# Substitutions in a nanobody designed against a DUF1871 family protein

The target was a DUF1871 family protein from Nitrobacteraceae.

Target sequence: MPSKLDLIRALLLSDWDPIGVSGCEGAENEYDRYALQVFNMLEDGAGAESIASYLTGVVTDRMSLAGRPEADHRIAARVLMIYQS

Starting nanobody, numbered sequentially along the chain: DVQLVESGGGLVQAGGSLRLSCAASGFTDDDRFSYWGRQAPGKGREWVSGINKDGSHTAYASSVKGRFTISRDNAKNTLYLQMNNLKPEDTALYYCAKIPGGGGLTAYWGQGTQVTVSS

Modelled complex:
């Protein structure tokens, strides 16, 4: 059975994917650090709002792209469902 | 030293075509992913299209899919964006970016090349 961290990693790659690396050989781990940070935030009791804000900050601050806060809130809600399952 | 220089922009009528180039220098052979972004006046920079090192994977924003084609020539260390059936909403400053190998998501961006599409 995949771990909750593995499921979060897969979700970020398949559905969050702000720079289109899903399916790209050699870049499958591109979001691994973000998945780990999200998992650690959940372990510390973070809610969906905090997770969404973190994901948007990655897009704006590390990728230098316009943020997608509504999309990131939807991703964060799904991440929380995985963690709570 | 890492440098990216975009070129090939200009003024074109709607329905027309342009081919953008991005010449890269100072990168190792380890770059994993390259992409184009664009920034329209008064808006944030949006992702347009990406390509992996050997060109076997490409991806496109829904707004450009079917009209734009990303490619690369590794012998020239150059990234391309073929833009067909251009629309006024494609008007923007177009940038290329590269993710270097060896860790970290720190994208390098060039200064951009202006594309202006008149109706």
């Amino acid at each position: 059975m995949p771990s909750k961290l593995d499921l979060i990693r897969a979700l970020l790659l398949s559905d969050w994917d702000p720079i289109g690396v899903s399916g790209c050989e050699g870049a499958e781990n591109e979001y691994d650090r973000y998945a780990l940070q999200v998992f650690n935030m959940l372990e510390d009791g973070a809610g969906a709002e905090s997770i969404a804000s973190y994901l948007t900050g990655v897009v704006t601050d590390r990728m230098s792209l316009a943020g997608r806060p509504e999309a990131d809130h939807r991703i964060a809600a799904r991440v929380l469902m995985i963690y709570q399952s | 030293d890492v440098q990216l220089v975009e070129s090939g922009g200009g003024l074109v009528q709607a329905g027309g075509s342009l081919r953008l180039s991005c010449a890269a220098s100072g990168f190792t052979d380890d770059d994993r992913f390259s992409y184009w972004g664009r920034q329209a006046p008064g808006k944030g920079r949006e992702w347009v299209s990406g390509i992996n090192k050997d060109g076997s994977h490409t991806a496109y924003a829904s707004s450009v899919k079917g009209r734009f084609t990303i490619s690369r020539d590794n012998a020239k260390n150059t990234l391309y964006l073929q833009m067909n059936n251009l629309k006024p909403e494609d008007t923007a400053l177009y940038y290329c970016a590269k993710i270097p190998g060896g860790g970290g998501l720190t994208a390098y961006w060039g200064q951009g090349t202006q594309v202006t599409v008149s109706s």

Binding was never measured, and all structures and effects described here came from computational prediction.

## CDR2 and CDR3 contacts

The first mutant combined H57Y and I99V. In CDR2, H57 hydrogen-bonded to the backbone of target G20 and lay against target C24, while I99 in CDR3 only grazed target I19 and E30. Predicted binding was essentially unchanged, and the starting design remained the parent. Y57 kept the histidine's contacts and reached target G23, V99 stayed peripheral, and binder A59 lost contact with target G20.

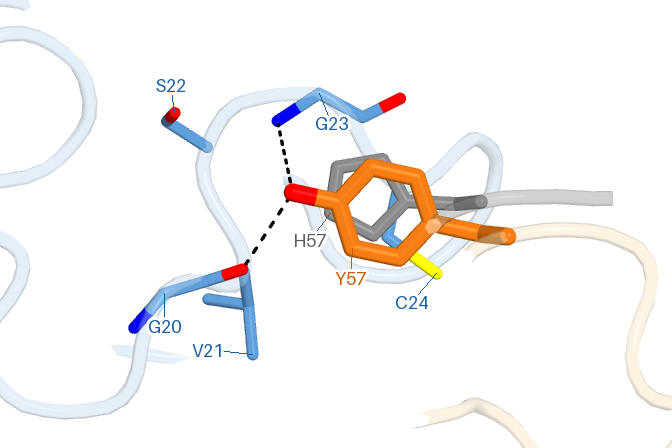
H57Y beside target G20 to C24, with the old side chain in gray, the new one in orange and target residues in blue. Dashes in these pictures mark polar contacts in a single prediction; the text counts only contacts that most of the models share.

G102Y and L105G were made together in CDR3, where G102 had no stable contact and L105 brushed target R33, Y34 and R62. The mutant was predicted to improve binding and became the parent. Neither new residue added a contact, but the backbone of binder G104 gained a hydrogen bond to target Y34. The pair may have helped the loop settle against the target.

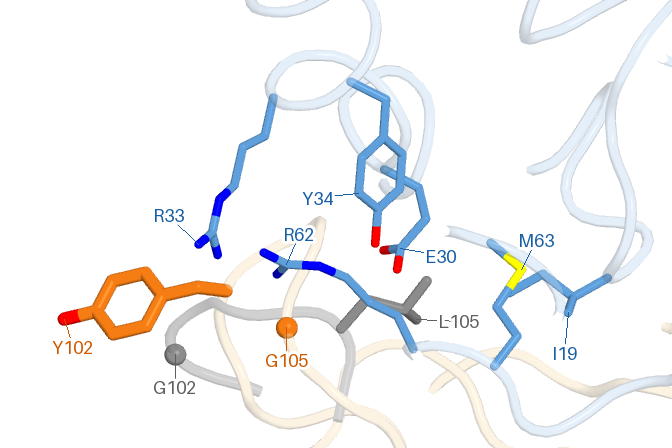
L105G and G102Y with target E30, R33, Y34 and R62.

H57L was paired with T106W. H57 bonded to the target G20 backbone and rested on target G23 and C24, while T106 leaned on target R62. This combination came out far behind in the prediction. No reliable binding arrangement emerged, so the cause was uncertain, although leucine cannot make the histidine's hydrogen bond and tryptophan may have been too bulky.

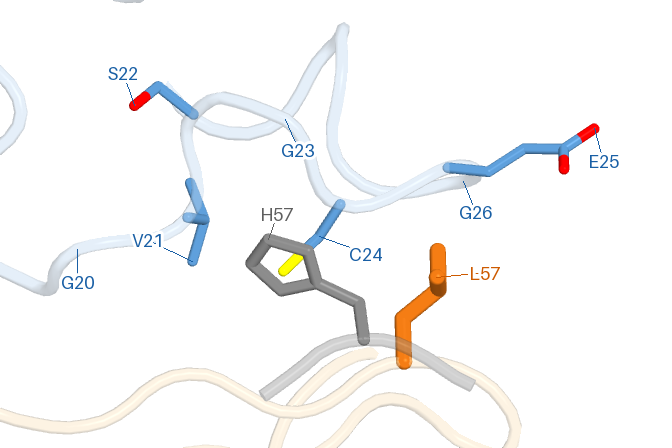
H57L and the target segment from G20 to G26.

A59H and A107R replaced two alanines, the first touching target G20 and the second sharing a backbone hydrogen bond with target R62. The pair was computed to be unfavorable. H59 bonded to the target G20 backbone, but binder H57 lost its own bond there. R107 put a positive charge near target R62 in place of the backbone bond, suggesting repulsion.

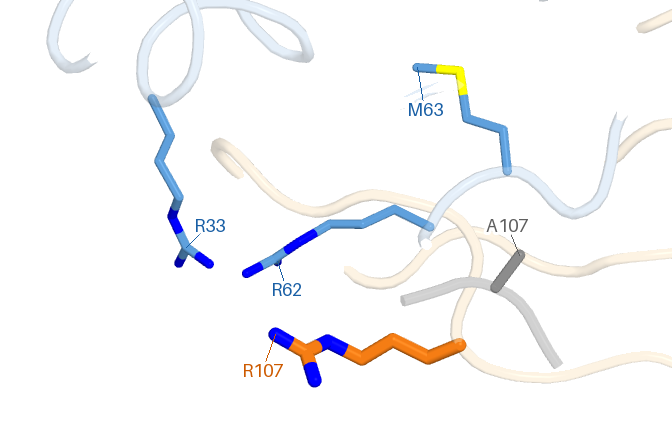
A107R with target R33, R62 and M63.

## CDR1 and the surface around target R62

R32H, F33S and G104Q were introduced together. R32 hydrogen-bonded to target N29, F33 covered target I19, G20 and V21, and the G104 backbone bonded to target R33, Y34 and R62. The substitutions were predicted to impair binding. H32 had no lasting contact and Q104 only skimmed target R33. A bond from S33 to target E30 and new packing elsewhere apparently did not make up for the lost aromatic cover and backbone bonds.

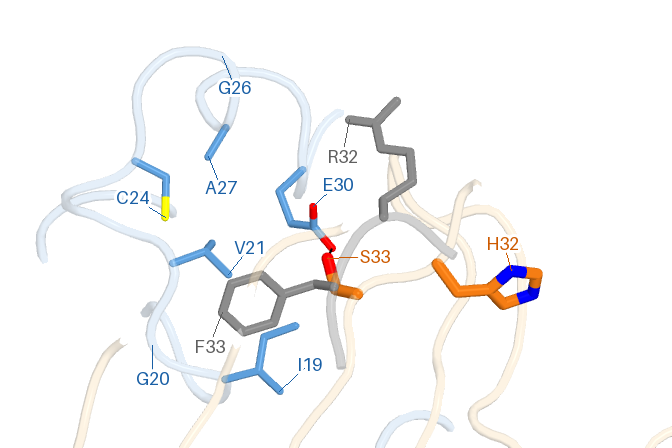
F33S and R32H with target I19, G20, V21 and E30.

F33P removed the same ring from target I19, G20 and V21, while T106I altered the residue resting on target R62. The mutant came out behind the parent in the prediction. P33 scarcely reached target V21, and I106 made only glancing contact with target D61 and R62. Poorer packing at both sites was a plausible cause.

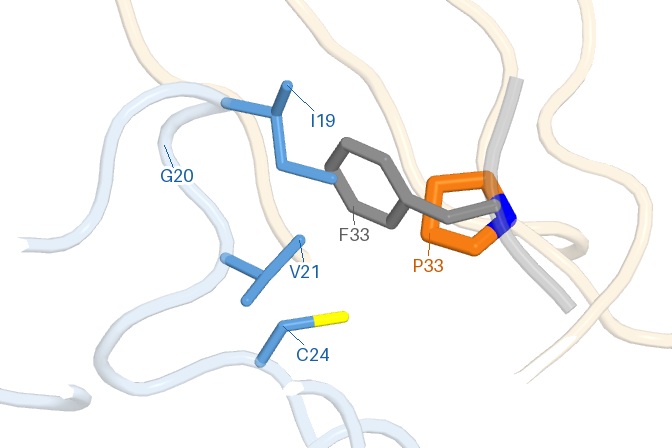
F33P with target I19, G20, V21 and C24.

T106S, made alone, removed a methyl group from the side chain lying against target R62. It was computed to be favorable and was carried forward. S106 kept that contact, binder F33 gained packing against target A27 and E30, and binder Y35 reached target L65, although binder G104 lost its bonds to target Y34 and R62. The smaller residue may have let the nanobody shift and seat CDR1 more closely.

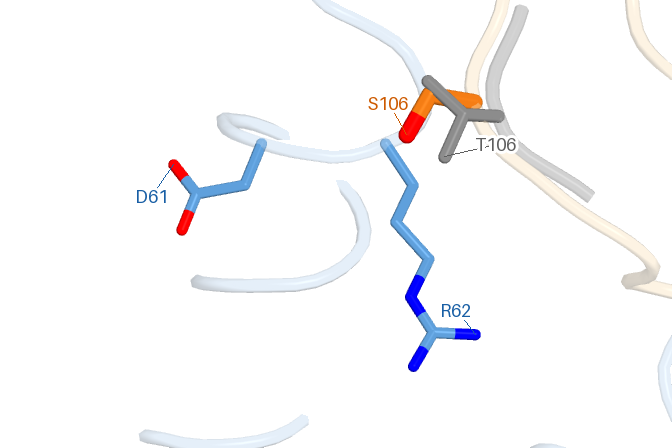
T106S beside target D61 and R62.

## The target's G20 to C24 loop and E30

H57Y was next combined with S106L. In the parent, H57 contacted target G20, G23 and C24, and S106 met target R62. This pair was predicted to impair binding. Y57 added target V21 and L106 still met target R62, but binder F33 lost target C24, A27 and E30. Since H57Y had been tolerated earlier, the larger residue at 106 was the likelier cause.

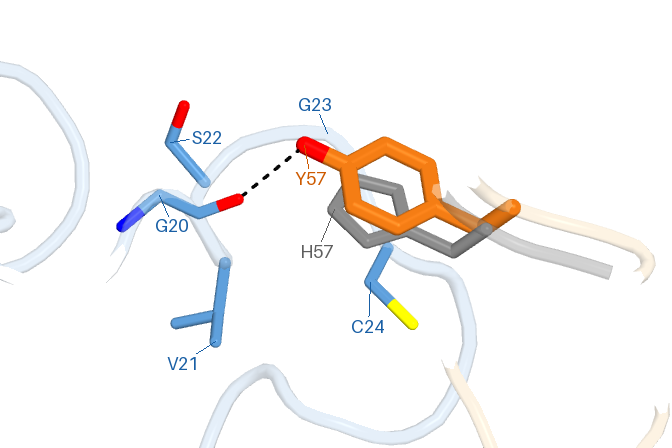
H57Y with target G20, V21, G23 and C24.

R32W, H57F and Y102E altered all three CDRs. R32 formed a salt bridge with target E30 and contacted target G26, A27 and N29. H57 bonded to the target G20 backbone, and Y102 engaged target N29 and E30. In the prediction, the mutant came out behind. W32 packed broadly and hydrogen-bonded to target E30, F57 lay along the target loop without a hydrogen bond, and E102 disengaged. Added packing seemingly could not offset the lost polar contacts and a more negative charge facing target E30.

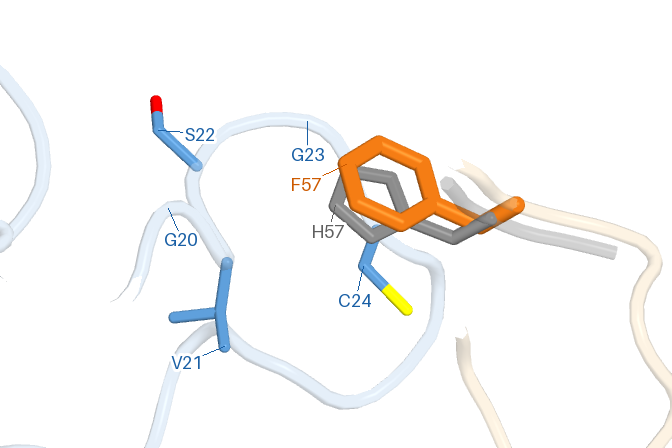
H57F along target G20 to C24.

R32K and S106L changed the arginine bridging to target E30 and the serine against target R62. Together they were computed to be strongly unfavorable. L106 retained its contact, but K32 merely brushed target G26, and binder F33 and Y35 lost packing. Lysine kept the charge but perhaps could not reproduce the hydrogen bonds of arginine's broad guanidinium group.

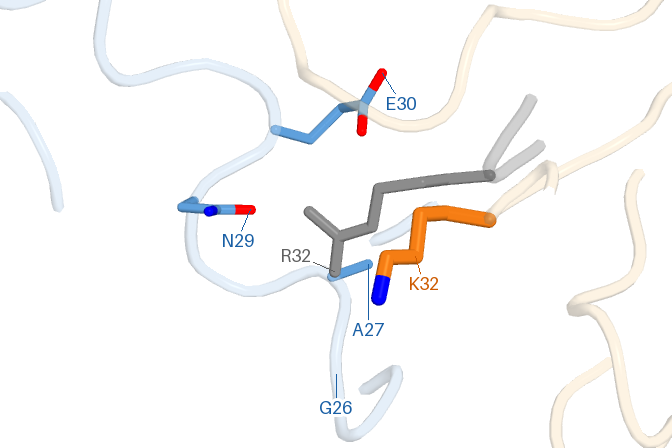
R32K with target G26, A27, N29 and E30.

H57Y and I99V were then combined with P100R. H57 contacted target G20, G23 and C24, I99 lightly touched target I19, R62 and M63, and P100 grazed target E30. The mutant came out ahead in the prediction and became the parent. Y57 bonded to the backbones of target G20 and G23 and lay against target V21, G23 and C24. V99 remained marginal and R100 had no stable partner, yet the backbones of binder Y102 and G104 gained bonds to target R33 and E30, respectively, while CDR1 shed some contacts. Removing proline may have freed CDR3 to make these bonds. However, the parent had changed since H57Y and I99V were first paired, so the effect of P100R was not isolated.

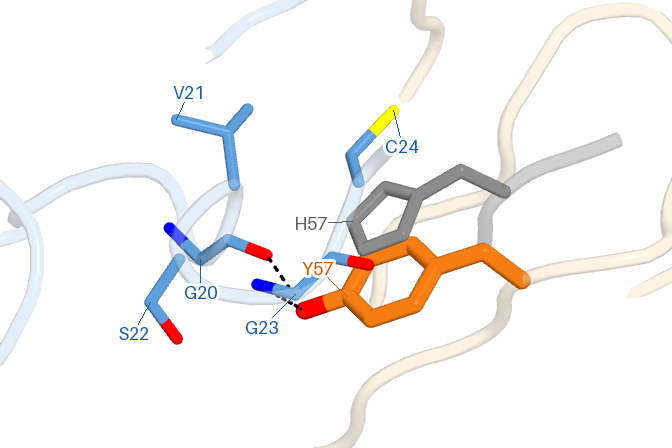
H57Y against the target loop from G20 to C24.

R32K and S106Y accompanied the reversion Y57H. R32 had paired with target E30, Y57 had bonded to target G20 and G23, and S106 had lightly touched target R62. The set was predicted to impair binding severely. K32 found no stable partner, H57 lacked the bond to target G23, and Y106 gained nothing. Lysine again failed to keep the salt bridge, which probably contributed.

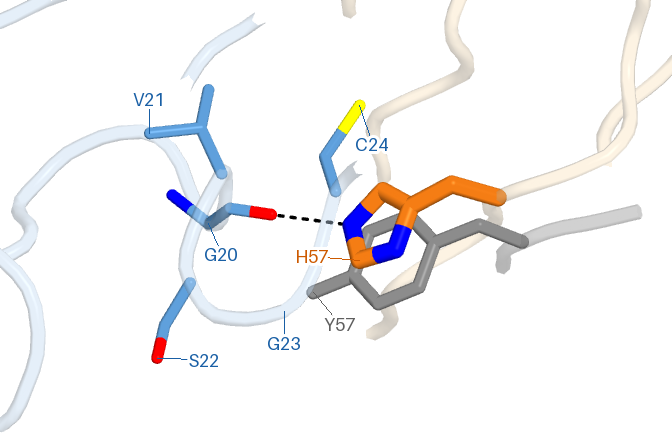
Y57H with target G20, V21, G23 and C24.

## The CDR3 glycines and the aromatic contacts

Y35L, Y57W and G104A were tested together. Y35 rested on target I19, Y57 held the target's G20 to C24 loop, and the G104 backbone bonded to target E30 and Y34. The result was computed to be highly unfavorable. L35 still met target I19, but W57 made no hydrogen bonds, and A104 kept only part of the glycine's bonding. The loss of polar contacts in both CDR2 and CDR3 offered a likely explanation.

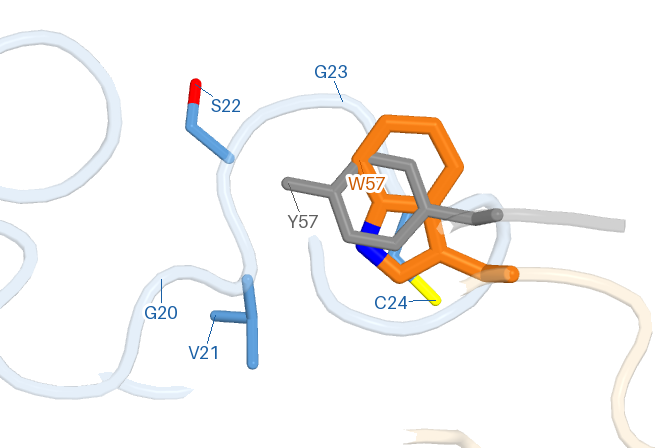
Y57W beside target G20 to C24.

Y57W was also paired with G104V, again replacing the tyrosine bonded to target G20 and G23 and the glycine bonded to target E30 and Y34. This mutant came out far behind in the prediction. W57 lay against target S22, G23 and C24 without hydrogen bonding, and V104 made only faint contacts. Changes at 57 and 104 thus sufficed for a large predicted loss with binder Y35 intact, possibly because valine distorted the glycine-rich loop.

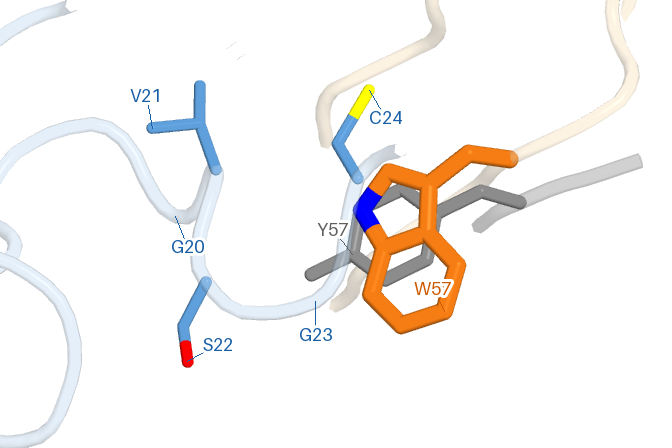
Y57W with target S22, G23 and C24.

Y57N, Y102I and G105W replaced the ring on the target loop and two residues whose backbones bonded to target R33 and E30, respectively. They were predicted to impair binding greatly. N57 bonded to the backbones of target G23 and E25, I102 touched target N29, and W105 met target R62. These gains apparently counted for less than the original bonds and the salt bridge from binder R32 to target E30, which also disappeared.

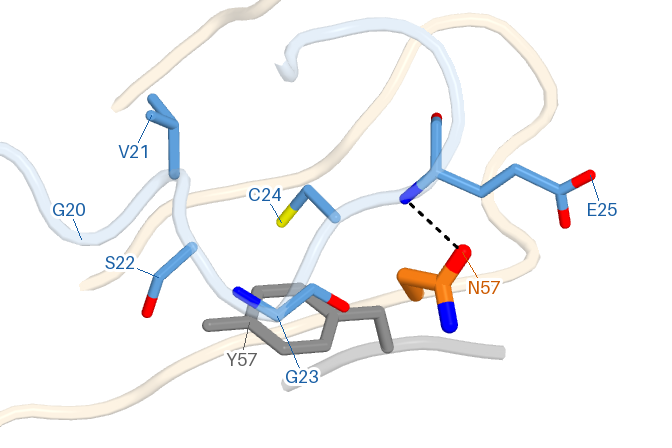
Y57N alongside target G20 to E25.

F33W, G103W and G105R each enlarged a residue. F33 had covered target V21 and C24, G103 had skimmed target E30 and R33, and the G105 backbone had bonded to target E30. The combination was computed to be very unfavorable. The nanobody could not be placed reliably on the target, so crowding was a reasonable but unconfirmed explanation.

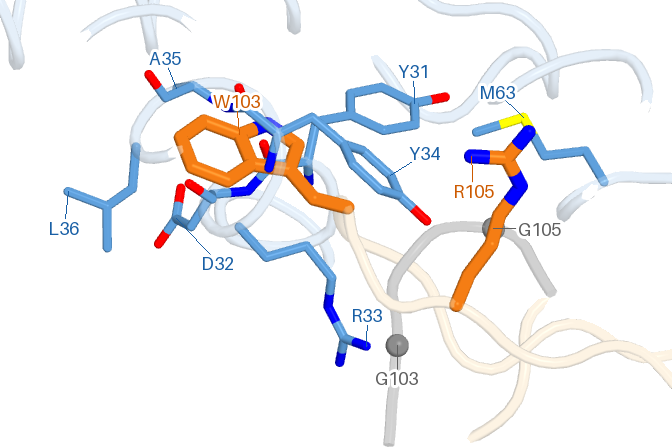
G103W and G105R laid onto the parent's pose, with target Y31 to L36 and M63.

Y35L and Y57S removed the rings lying on target I19 and on target V21, G23 and C24, respectively. In the prediction, this pair came out far behind the parent. L35 preserved its contact, whereas S57 touched only target C24. Serine was probably too short to span the loop, although a cost from Y35L could not be excluded.

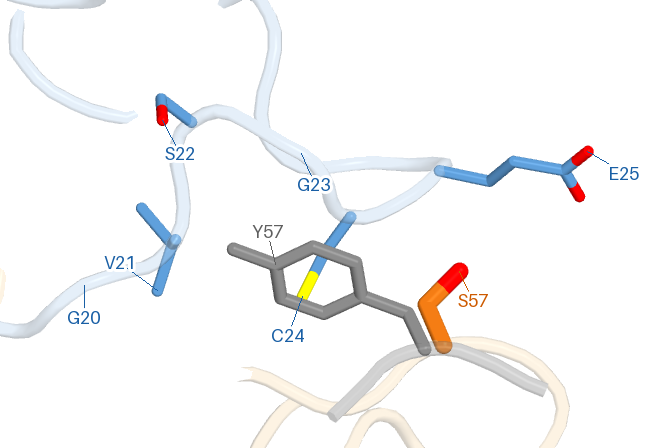
Y57S with target G20 to E25.

Y35L was also combined with Y57R and G103E. The original residues contacted target I19, held the target's G20 to C24 loop and grazed target E30 and R33, respectively. The mutant was predicted to impair binding sharply. L35 stayed on target I19, while R57 bonded to the target S22 backbone but lost the ring's packing. The E103 backbone bonded to target R62, and binder G104 lost its bonds to target E30, perhaps because the two glutamates repelled each other.

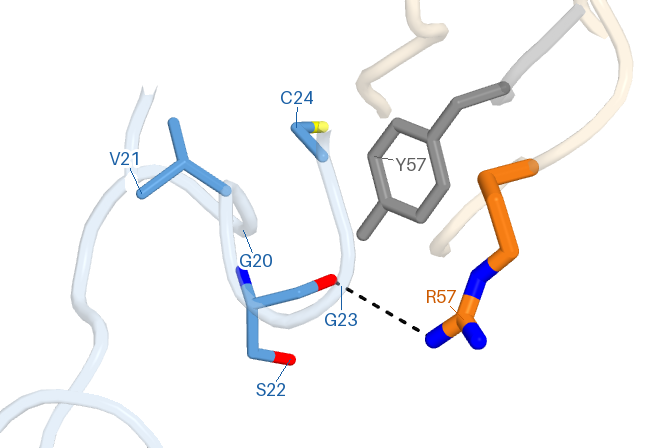
Y57R with target S22 and its neighbors from G20 to C24.

F33L, Y57F and G105F altered the packing on target V21 and C24, the bonds to target G20 and G23, and a backbone bond to target E30, respectively. These substitutions were computed to be strongly unfavorable. L33 retained only target V21, and F57 packed along the loop without tyrosine's hydroxyl bonds. F105 reached target I19, R62 and M63, but CDR3 lost backbone bonds to target E30 and R33. Extra hydrophobic contact appeared to be a poor exchange for those bonds.

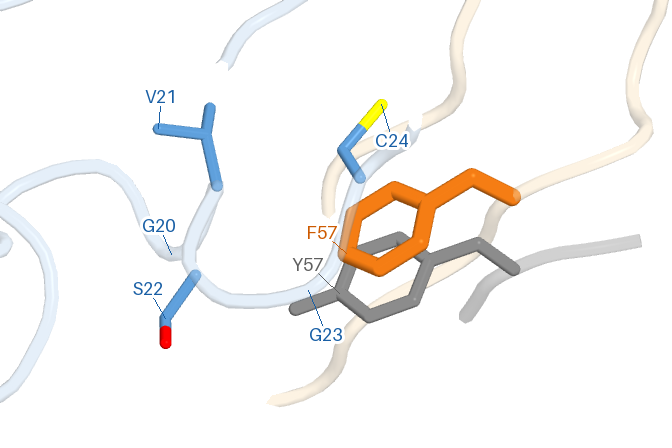
Y57F against target G20 to C24.

## The assembled interface

The best design carried H57Y, I99V, P100R, G102Y, L105G and T106S. It came out far ahead of the starting nanobody in the prediction, with a confidently modelled interface.

Final sequence: DVQLVESGGGLVQAGGSLRLSCAASGFTDDDRFSYWGRQAPGKGREWVSGINKDGSYTAYASSVKGRFTISRDNAKNTLYLQMNNLKPEDTALYYCAKVRGYGGGSAYWGQGTQVTVSS

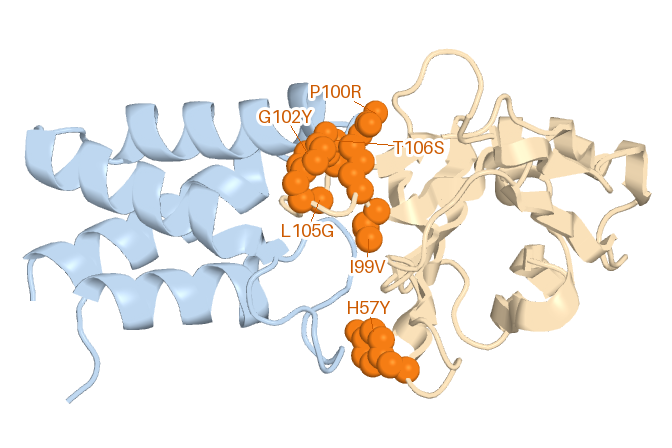
The final complex, with the target in pale blue, the binder in pale orange and the substituted side chains as orange spheres.

The predictions favored aromatic cover for the target's I19 to C24 loop. Tyrosine at binder position 57 supplied both a ring for packing and a hydroxyl for the exposed backbone of target G20 and G23. Binder F33 covered target V21 and C24, Y35 rested on target I19, and arginine at 32 held a salt bridge to target E30 that lysine did not. The binder's framework residues R45, W47 and W109 contacted target S64 to A66, with W47 also on target I19 and G20, but were never varied.

In CDR3, the predictions favored glycines at 103 to 105, which probably let the backbone approach target E30, R33 and Y34, and a small serine at 106 near target R62. They disfavored mutants that enlarged these residues, put a positive charge at 107, or replaced R32, F33, Y35 or Y57, even when new packing appeared. Only T106S was tested alone, so the other preferences remain inferences from combined substitutions.